Q: The target is a YbjN domain-containing protein from Cupriavidus, possibly just one domain of it. Its sequence is: MNQYAEQFKDFLEKALADPELAAVAQPGQDFEADSFRCFALQTVYGTVLIDTSYGFVNSRFVSIVTFSWLRKLGEGDLQKAVVLTVYLNQHGAMTIDSDGSFQWAFGRDDAQDKELAWRVLGHLFMGIEAQLSRLTTSF

The starting design is a 72-residue minibinder: MEERLKKLFKEFRRFVRFVKELLERAIELAEKYGELDEEDVAKISRFAEKMLERARKRLKEEAEEILEEYEQ

Predicted complex (target, then binder):
């Protein structure tokens, strides 16, 4: 199961070498050099931490990849908010929905991987924008 | 065939709405709330434009594939 977390990290890093994607997101420094389950992206909206855990979707064992957006508060504190959750099954397929519609495979076809990366980033940014809108309208 | 094409275009229109909303939210955050600077909005705008370009190419390819299957 850790191999899918490694493969997902490798998938993202490879996709972000594309200059059009690199313009909006780049791999950041990992919190722990040996950890494939916790790494960072530097995005136009700031830092996103990516953390991998395990769970079940429709009674099937899955990896749960959680994207958490960091916002620095003015007092040195960081706010951490989950903005995207991706589920990976045992076959390298992924979905954003917890209902188990695993329709995307990664790590097998460069063209498909590229399309998937664009979708993942789009959903990530929409999630961050939703958090930003909530914070700004609360004042 | 007609049903497959209708589904394909419906999915495309839904995706276009998603991308437009992404861009509109970025602009609102910059203009109304000052959460993004002009450079960041430009990056998101270019990203959104590329998403739409890729989606249009994918739509054309998939529609042509469906039509070719029907000719058999």
């Amino acid at each position: 199961m850790n191999q899918y977390a490694e493969q997902f990290k490798d998938f993202l890093e490879k996709a972000l070498a594309d200059p059009e994607l690199a313009a909006v997101a780049q791999p950041g420094q990992d919190f722990e050099a040996d950890s494939f389950r916790c790494f960072a992206l530097q995005t136009v909206y700031g830092t996103v931490l990516i953390d991998t855990s395990y769970g079940f979707v429709n009674s099937r064992f899955v990896s749960i990849v959680t994207f958490s957006w960091l916002r620095k508060l003015g007092e040195g504190d960081l706010q951490k908010a989950v903005v995207l959750t991706v589920y990976l099954n045992q076959h390298g397929a992924m979905t954003i929905d917890s209902d188990g519609s695993f329709q995307w495979a990664f790590g097998r076809d460069d063209a498909q991987d590229k399309e998937l990366a664009w979708r993942v980033l789009g959903h990530l940014f929409m999630g961050i924008e939703a958090q930003l809108s909530r914070l700004t309208t609360s004042f | 065939m007609e049903e497959r094409l209708k589904k394909l275009f419906k999915e495309f229109r839904r995706f276009v709405r998603f991308v437009k909303e992404l861009l509109e939210r970025a602009i609102e955050l910059a203009e109304k709330y000052g959460e993004l600077d002009e450079e960041d909005v430009a990056k998101i705008s270019r990203f959104a434009e590329k998403m739409l370009e890729r989606a249009r190419k994918r739509l054309k390819e998939e529609a042509e594939e469906i039509l070719e299957e029907y000719e058999q």

Where does it sit on the target?

A: On a mostly helical surface. The target's Trp118, Gly122, Phe125 and Met126 form a hydrophobic middle, bordered by charged Glu20, Lys114, Glu115 and Arg119 and by loop residues Val44 and Tyr45. The binder covers it with two helices and their connecting loop. All structures and binding outcomes here are computed, with no measurements behind them.

Q: Call the best design at each step the parent. Is the F15M+F47N variant a stronger binder than the parent, or a weaker one?

A: A far weaker one, by prediction. In the parent, binder Phe15 lies against target Arg119, while Phe47 nestles among target Leu21, Val24, Trp118, Leu121, Gly122 and Phe125. The variant cannot be placed reliably. A small, polar asparagine probably suits that greasy pocket poorly, though either mutation could contribute.

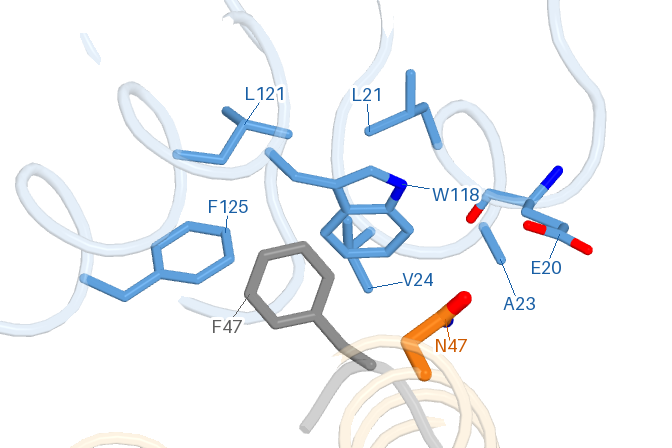
F47N, with the old side chain gray, the new one orange, and target residues including Leu21, Trp118 and Phe125 blue. Dashes in these pictures mark polar contacts in a single prediction; the text counts only contacts that most of the models share.

Q: Is the L22F+I44L variant a stronger binder?

A: No, it is predicted to be much weaker. On the binder's first helix, Phe22 keeps leucine's contacts with target Phe125 and Met126 and adds Glu129, but binder Arg25 loses Met126. On the second, Leu44 meets target Val44, Tyr45 and Phe125 as isoleucine does. The new shapes may fit less well.

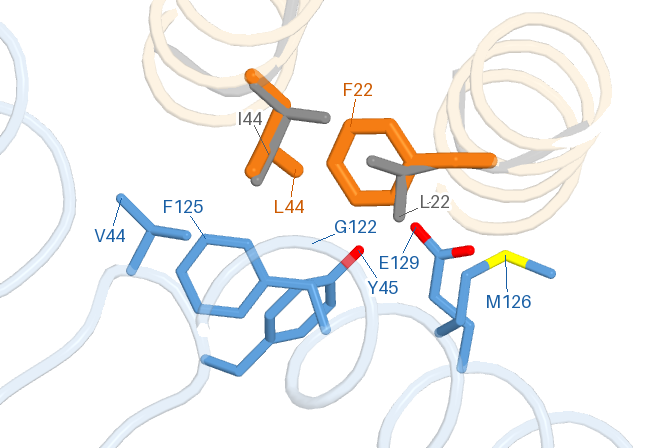
L22F+I44L beside target Val44, Tyr45, Phe125 and Met126.

Q: I only have budget for variants that improve binding. Does D40K qualify?

A: It qualifies; predicted binding goes up. Asp40, on the binder's second helix, only grazes target Val44, whereas lysine rests against it, plausibly using its longer hydrocarbon stem. This variant becomes the parent.

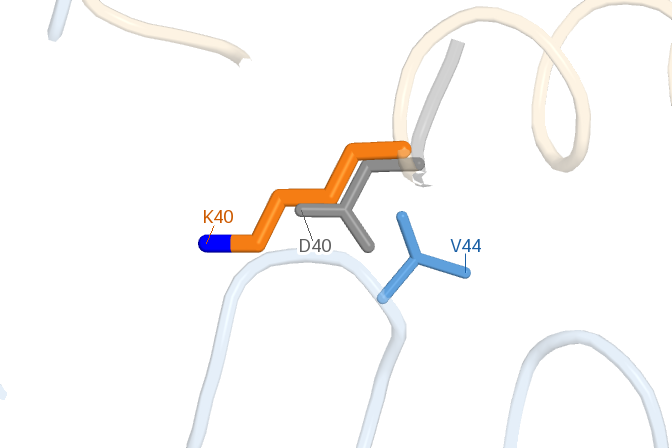
D40K beside target Val44.

Q: How would M51L change the interaction with the target?

A: It likely wouldn't change predicted binding. Binder Met51, on the second helix, touches target Trp118 and Gly122; leucine keeps only Trp118. Gains elsewhere, including binder Phe47 against target Leu21, may compensate. The parent stays.

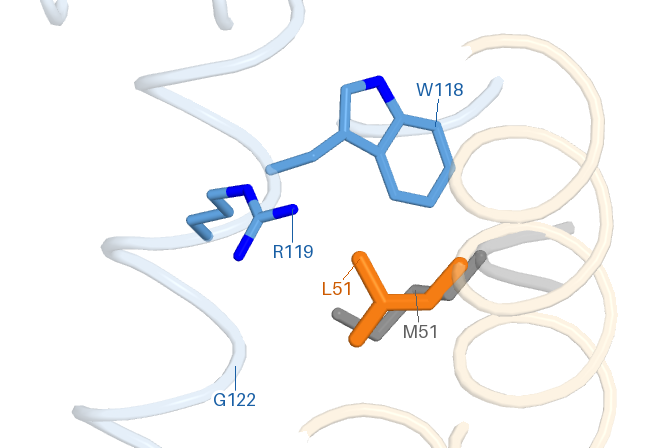
M51L near target Trp118, Arg119 and Gly122.

Q: Which better describes R54L: stronger than the parent, or weaker?

A: Much weaker, as modelled. Arg54, on the binder's second helix, forms a salt bridge with target Glu115 and lies against Trp118 and the like-charged Lys114. Leucine retains only Trp118. In this parent, the lost bridge and packing seem to outweigh any relief from repulsion.

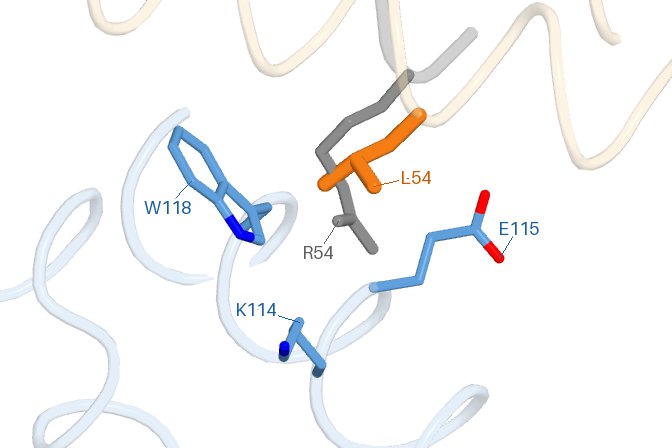
R54L beside target Lys114, Glu115 and Trp118.

Q: Is L36A+R54Q a stronger binder?

A: No, it is expected to be far weaker, with no dependable bound arrangement. Alanine shortens the binder's loop residue Leu36, which covers target Tyr45, and glutamine removes the charge that pairs with target Glu115. Either loss could matter.

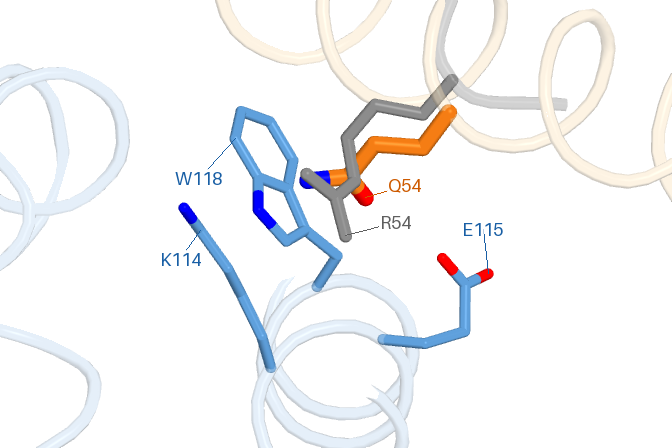
R54Q overlaid on the parent's pose, near target Lys114, Glu115 and Trp118.

Q: Does E35L+M51L+R54L earn a place in my budget?

A: It does; computed binding goes up. In the binder's loop, Glu35 rests on target Thr136, while Leu35 only brushes Thr136 and Leu132. Binder Leu51 keeps target Trp118 and trades Gly122 for Arg119. Binder Leu54 gives up the salt bridge and the nearby target Lys114 but touches Glu115 and Trp118, and binder Phe47 gains target Leu21.

Alone, M51L is neutral and R54L very costly, so context matters. The two leucines, a helical turn apart, may form a joint hydrophobic patch, but E35L is never isolated and no single mutation gets the credit. All three carry forward.

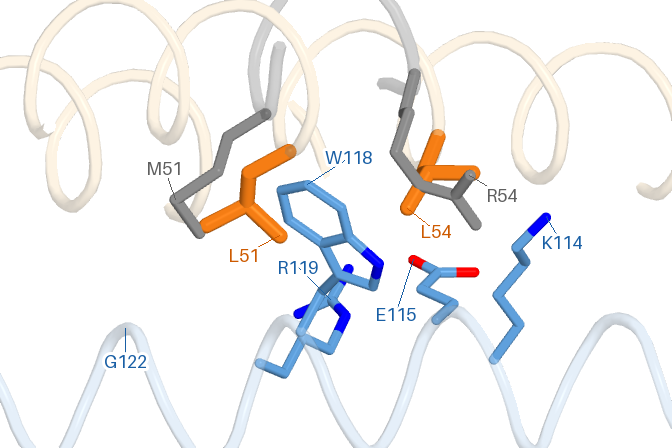
M51L+R54L near target Glu115, Trp118 and Arg119.

Q: How would L22F alone change the interaction?

A: It would weaken it sharply, the prediction says. Binder Phe22 again adds target Glu129, but the binder's Arg25, Ile44 and Leu51 lose target Met126, Phe125 and Arg119, respectively. The bulky ring probably disturbs the surrounding packing.

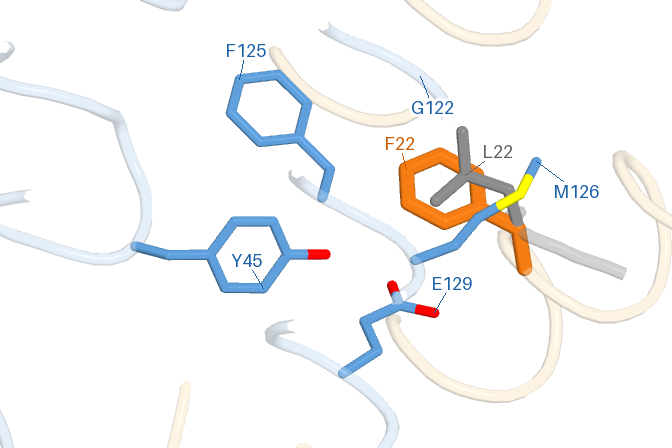
L22F among target Phe125, Met126 and Glu129.

Q: Is K43L+R58G stronger than the parent, or weaker?

A: Stronger, by prediction. On the binder's second helix, Leu43 replaces lysine against target Val44, a hydrophobic match. Binder Arg58 touches target Trp104 and pairs with Glu115, but sits near the positive Arg119; glycine merely skims Glu115. The binder's Leu22, Lys40 and Leu54 also pick up target Glu129, Val44 and Lys114, respectively. Better packing, less repulsion or both may be responsible. This is the new parent.

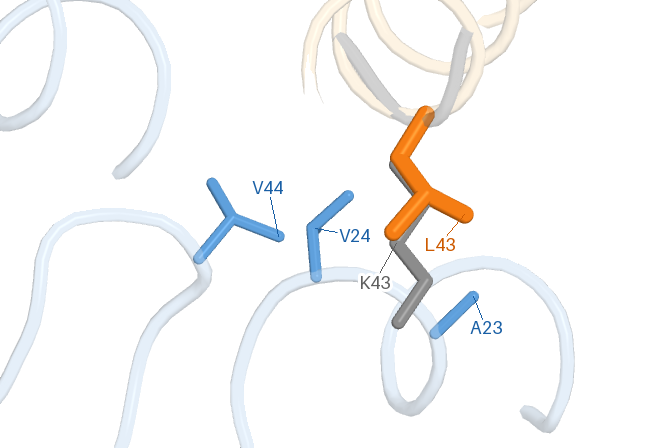
K43L near target Ala23, Val24 and Val44.

Q: Is E21Y+F47W+L54Y a stronger binder?

A: No, it is modelled as far weaker, and its placement is uncertain. All three binder residues grow: Glu21 beside target Met126, Phe47 in its pocket, and Leu54 beside target Lys114, Glu115 and Trp118. Crowding is plausible, but its source is unresolved.

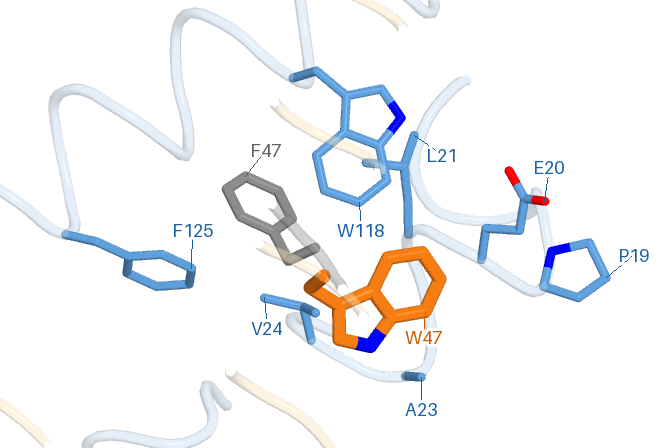
F47W among target Leu21, Val24, Trp118 and Phe125.

Q: Does F18W qualify for my budget?

A: It doesn't; predicted binding drops steeply. On the binder's first helix, either ring contacts target Gly122, His123 and Met126. Elsewhere, binder Leu22 loses target Glu129, and binder Arg46 loses its salt bridge to target Glu20. The larger ring may nudge the binder out of position.

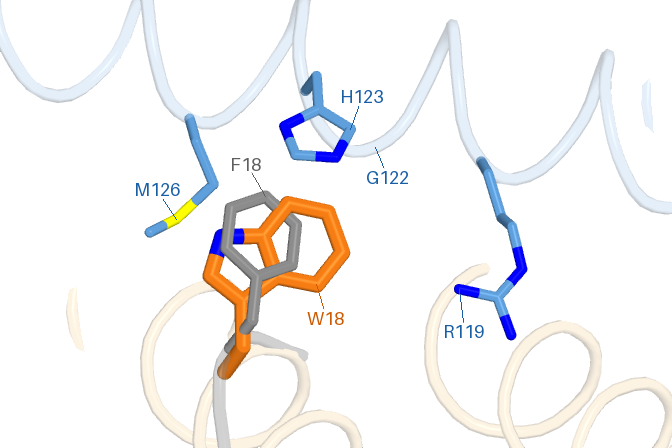
F18W against target Gly122, His123 and Met126.

Q: How would Y33R change the interaction?

A: It would be expected to weaken it greatly. Tyr33, on the binder's first helix, leans on target Thr136, and the variant has no trustworthy pose. A flexible, charged chain is probably a poor substitute for the flat ring.

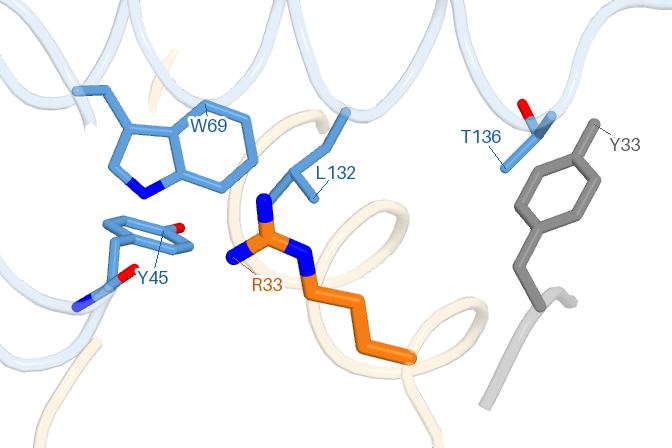
Y33R overlaid on the parent's pose, near target Tyr45, Leu132 and Thr136.

Q: Which describes L29I+L43K: stronger or weaker?

A: Much weaker, as computed. Binder Ile29, on the first helix, still meets target Glu129 and Leu132, and Lys43 still meets target Val44. However, binder Leu22 leaves target Phe125, Met126 and Glu129 for Gly122. That suggests shifted central packing, which either mutation might cause.

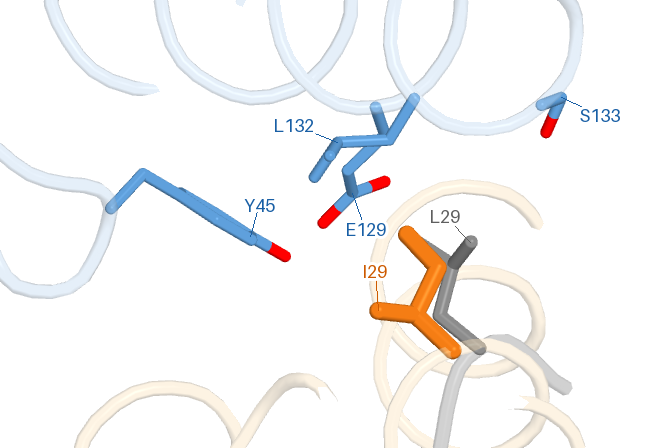
L29I near target Tyr45, Glu129 and Leu132.

Q: Is L54I a stronger binder?

A: No, it is predicted to be weaker. Binder Ile54 keeps target Glu115 and Trp118 but loses Lys114. Isoleucine branches closer to the backbone than leucine, which may limit its reach.

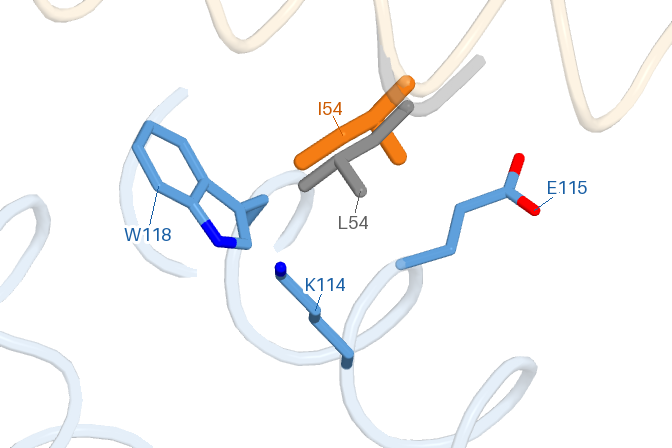
L54I beside target Lys114, Glu115 and Trp118.

Q: Is F15K+L43E+F47W worth my budget?

A: It isn't; computed binding falls heavily, and no clear pose emerges. Binder Lys15 would bring positive charge to target Arg119, Glu43 would put charge against hydrophobic target Val44, and Trp47 might overfill the pocket. Their effects cannot be separated.

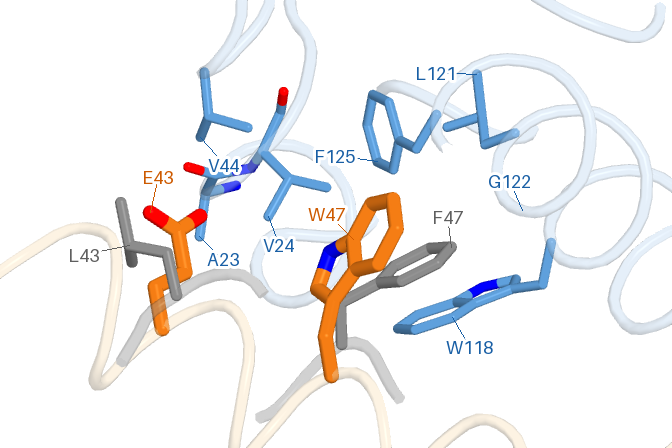
L43E+F47W overlaid on the parent's pose, near target Val44, Trp118 and Phe125.

Q: How would F47W+A55E change the interaction?

A: It would weaken it severely, by prediction, leaving the binder's position unsettled. Besides enlarging the pocket residue, it puts a longer, charged chain at binder Ala55, which scarcely reaches target Glu115 and Arg119. Crowding or repulsion from Glu115 could be responsible.

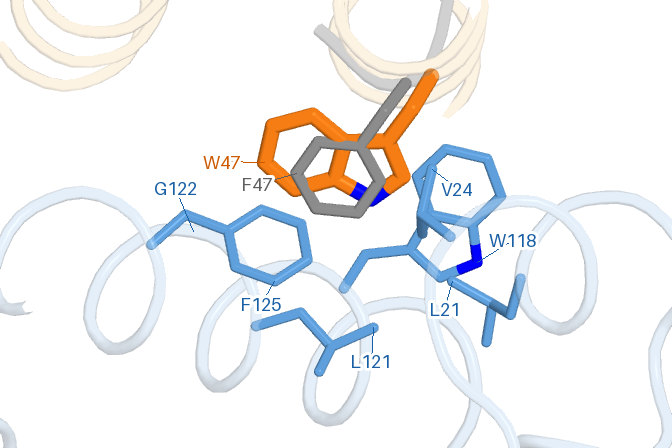
F47W among target Leu21, Trp118, Leu121 and Phe125.

Q: Is F15Y stronger than the parent, or weaker?

A: Far weaker, as modelled. Binder Tyr15 still lies against target Arg119, but binder Leu51 loses that arginine and Leu54 loses target Lys114. These contacts don't fully explain such a large cost for one added hydroxyl.

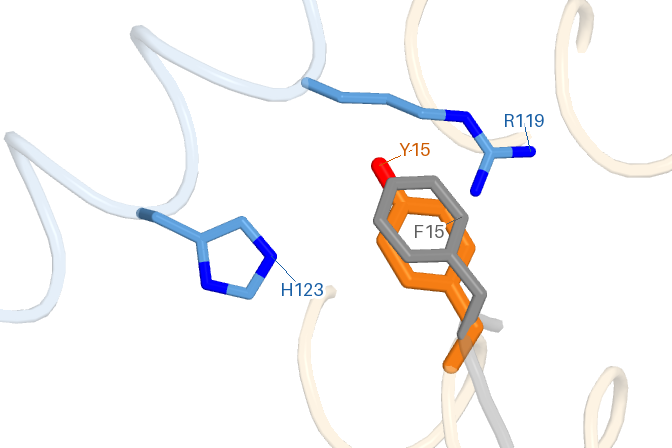
F15Y beside target Arg119 and His123.

Q: Is R46K+F47R a stronger binder?

A: No, it is predicted to be much weaker and cannot be positioned with confidence. Lysine retains the charge with which binder Arg46 pairs with target Glu20, while Arg47 would bring charge into the hydrophobic pocket. The latter seems the likelier problem, though neither is isolated.

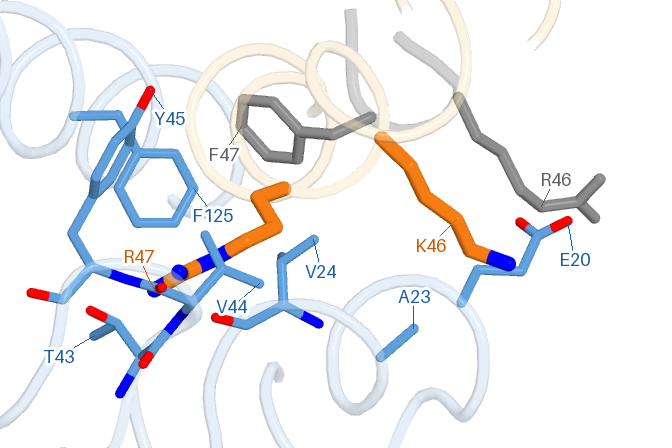
R46K+F47R overlaid on the parent's pose, near target Glu20, Val24 and Phe125.

Q: Which design comes out best overall?

A: The one carrying E35L+D40K+K43L+M51L+R54L+R58G. It has a confidently modelled interface and is predicted to bind far better than the start: MEERLKKLFKEFRRFVRFVKELLERAIELAEKYGLLDEEKVALISRFAEKLLELARKGLKEEAEEILEEYEQ

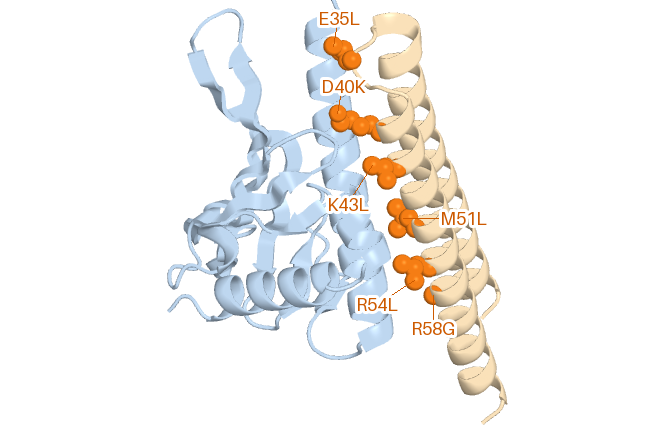
The final complex, with the target pale blue, the binder pale orange and side chains that differ from the start as orange spheres.

Q: What does this target want from a binder?

A: The predictions favor a closely fitted hydrophobic core: binder Phe47 in the pocket by target Trp118 and Phe125, Phe18 over target Gly122, and Leu22 against target Phe125 and Met126. Along the binder's first helix, they also favor keeping Phe15, Leu29 and Tyr33.

At the target's Val44 and Tyr45, they favor hydrocarbon from the binder's Leu36, Leu43, Ile44 and the stem of Lys40. Around target Trp118, binder Leu51 and Leu54 are favored as a set with Leu35. The binder's positive Arg46 and Lys50 supply salt bridges to target Glu20.

They disfavor larger side chains at binder positions 15, 18 and 22, arginine at 33 and isoleucine at 54. Every variant replacing binder Phe47 also fares far worse, although each carries other mutations. The predicted gains come from reshaping the edges while keeping the core residues intact.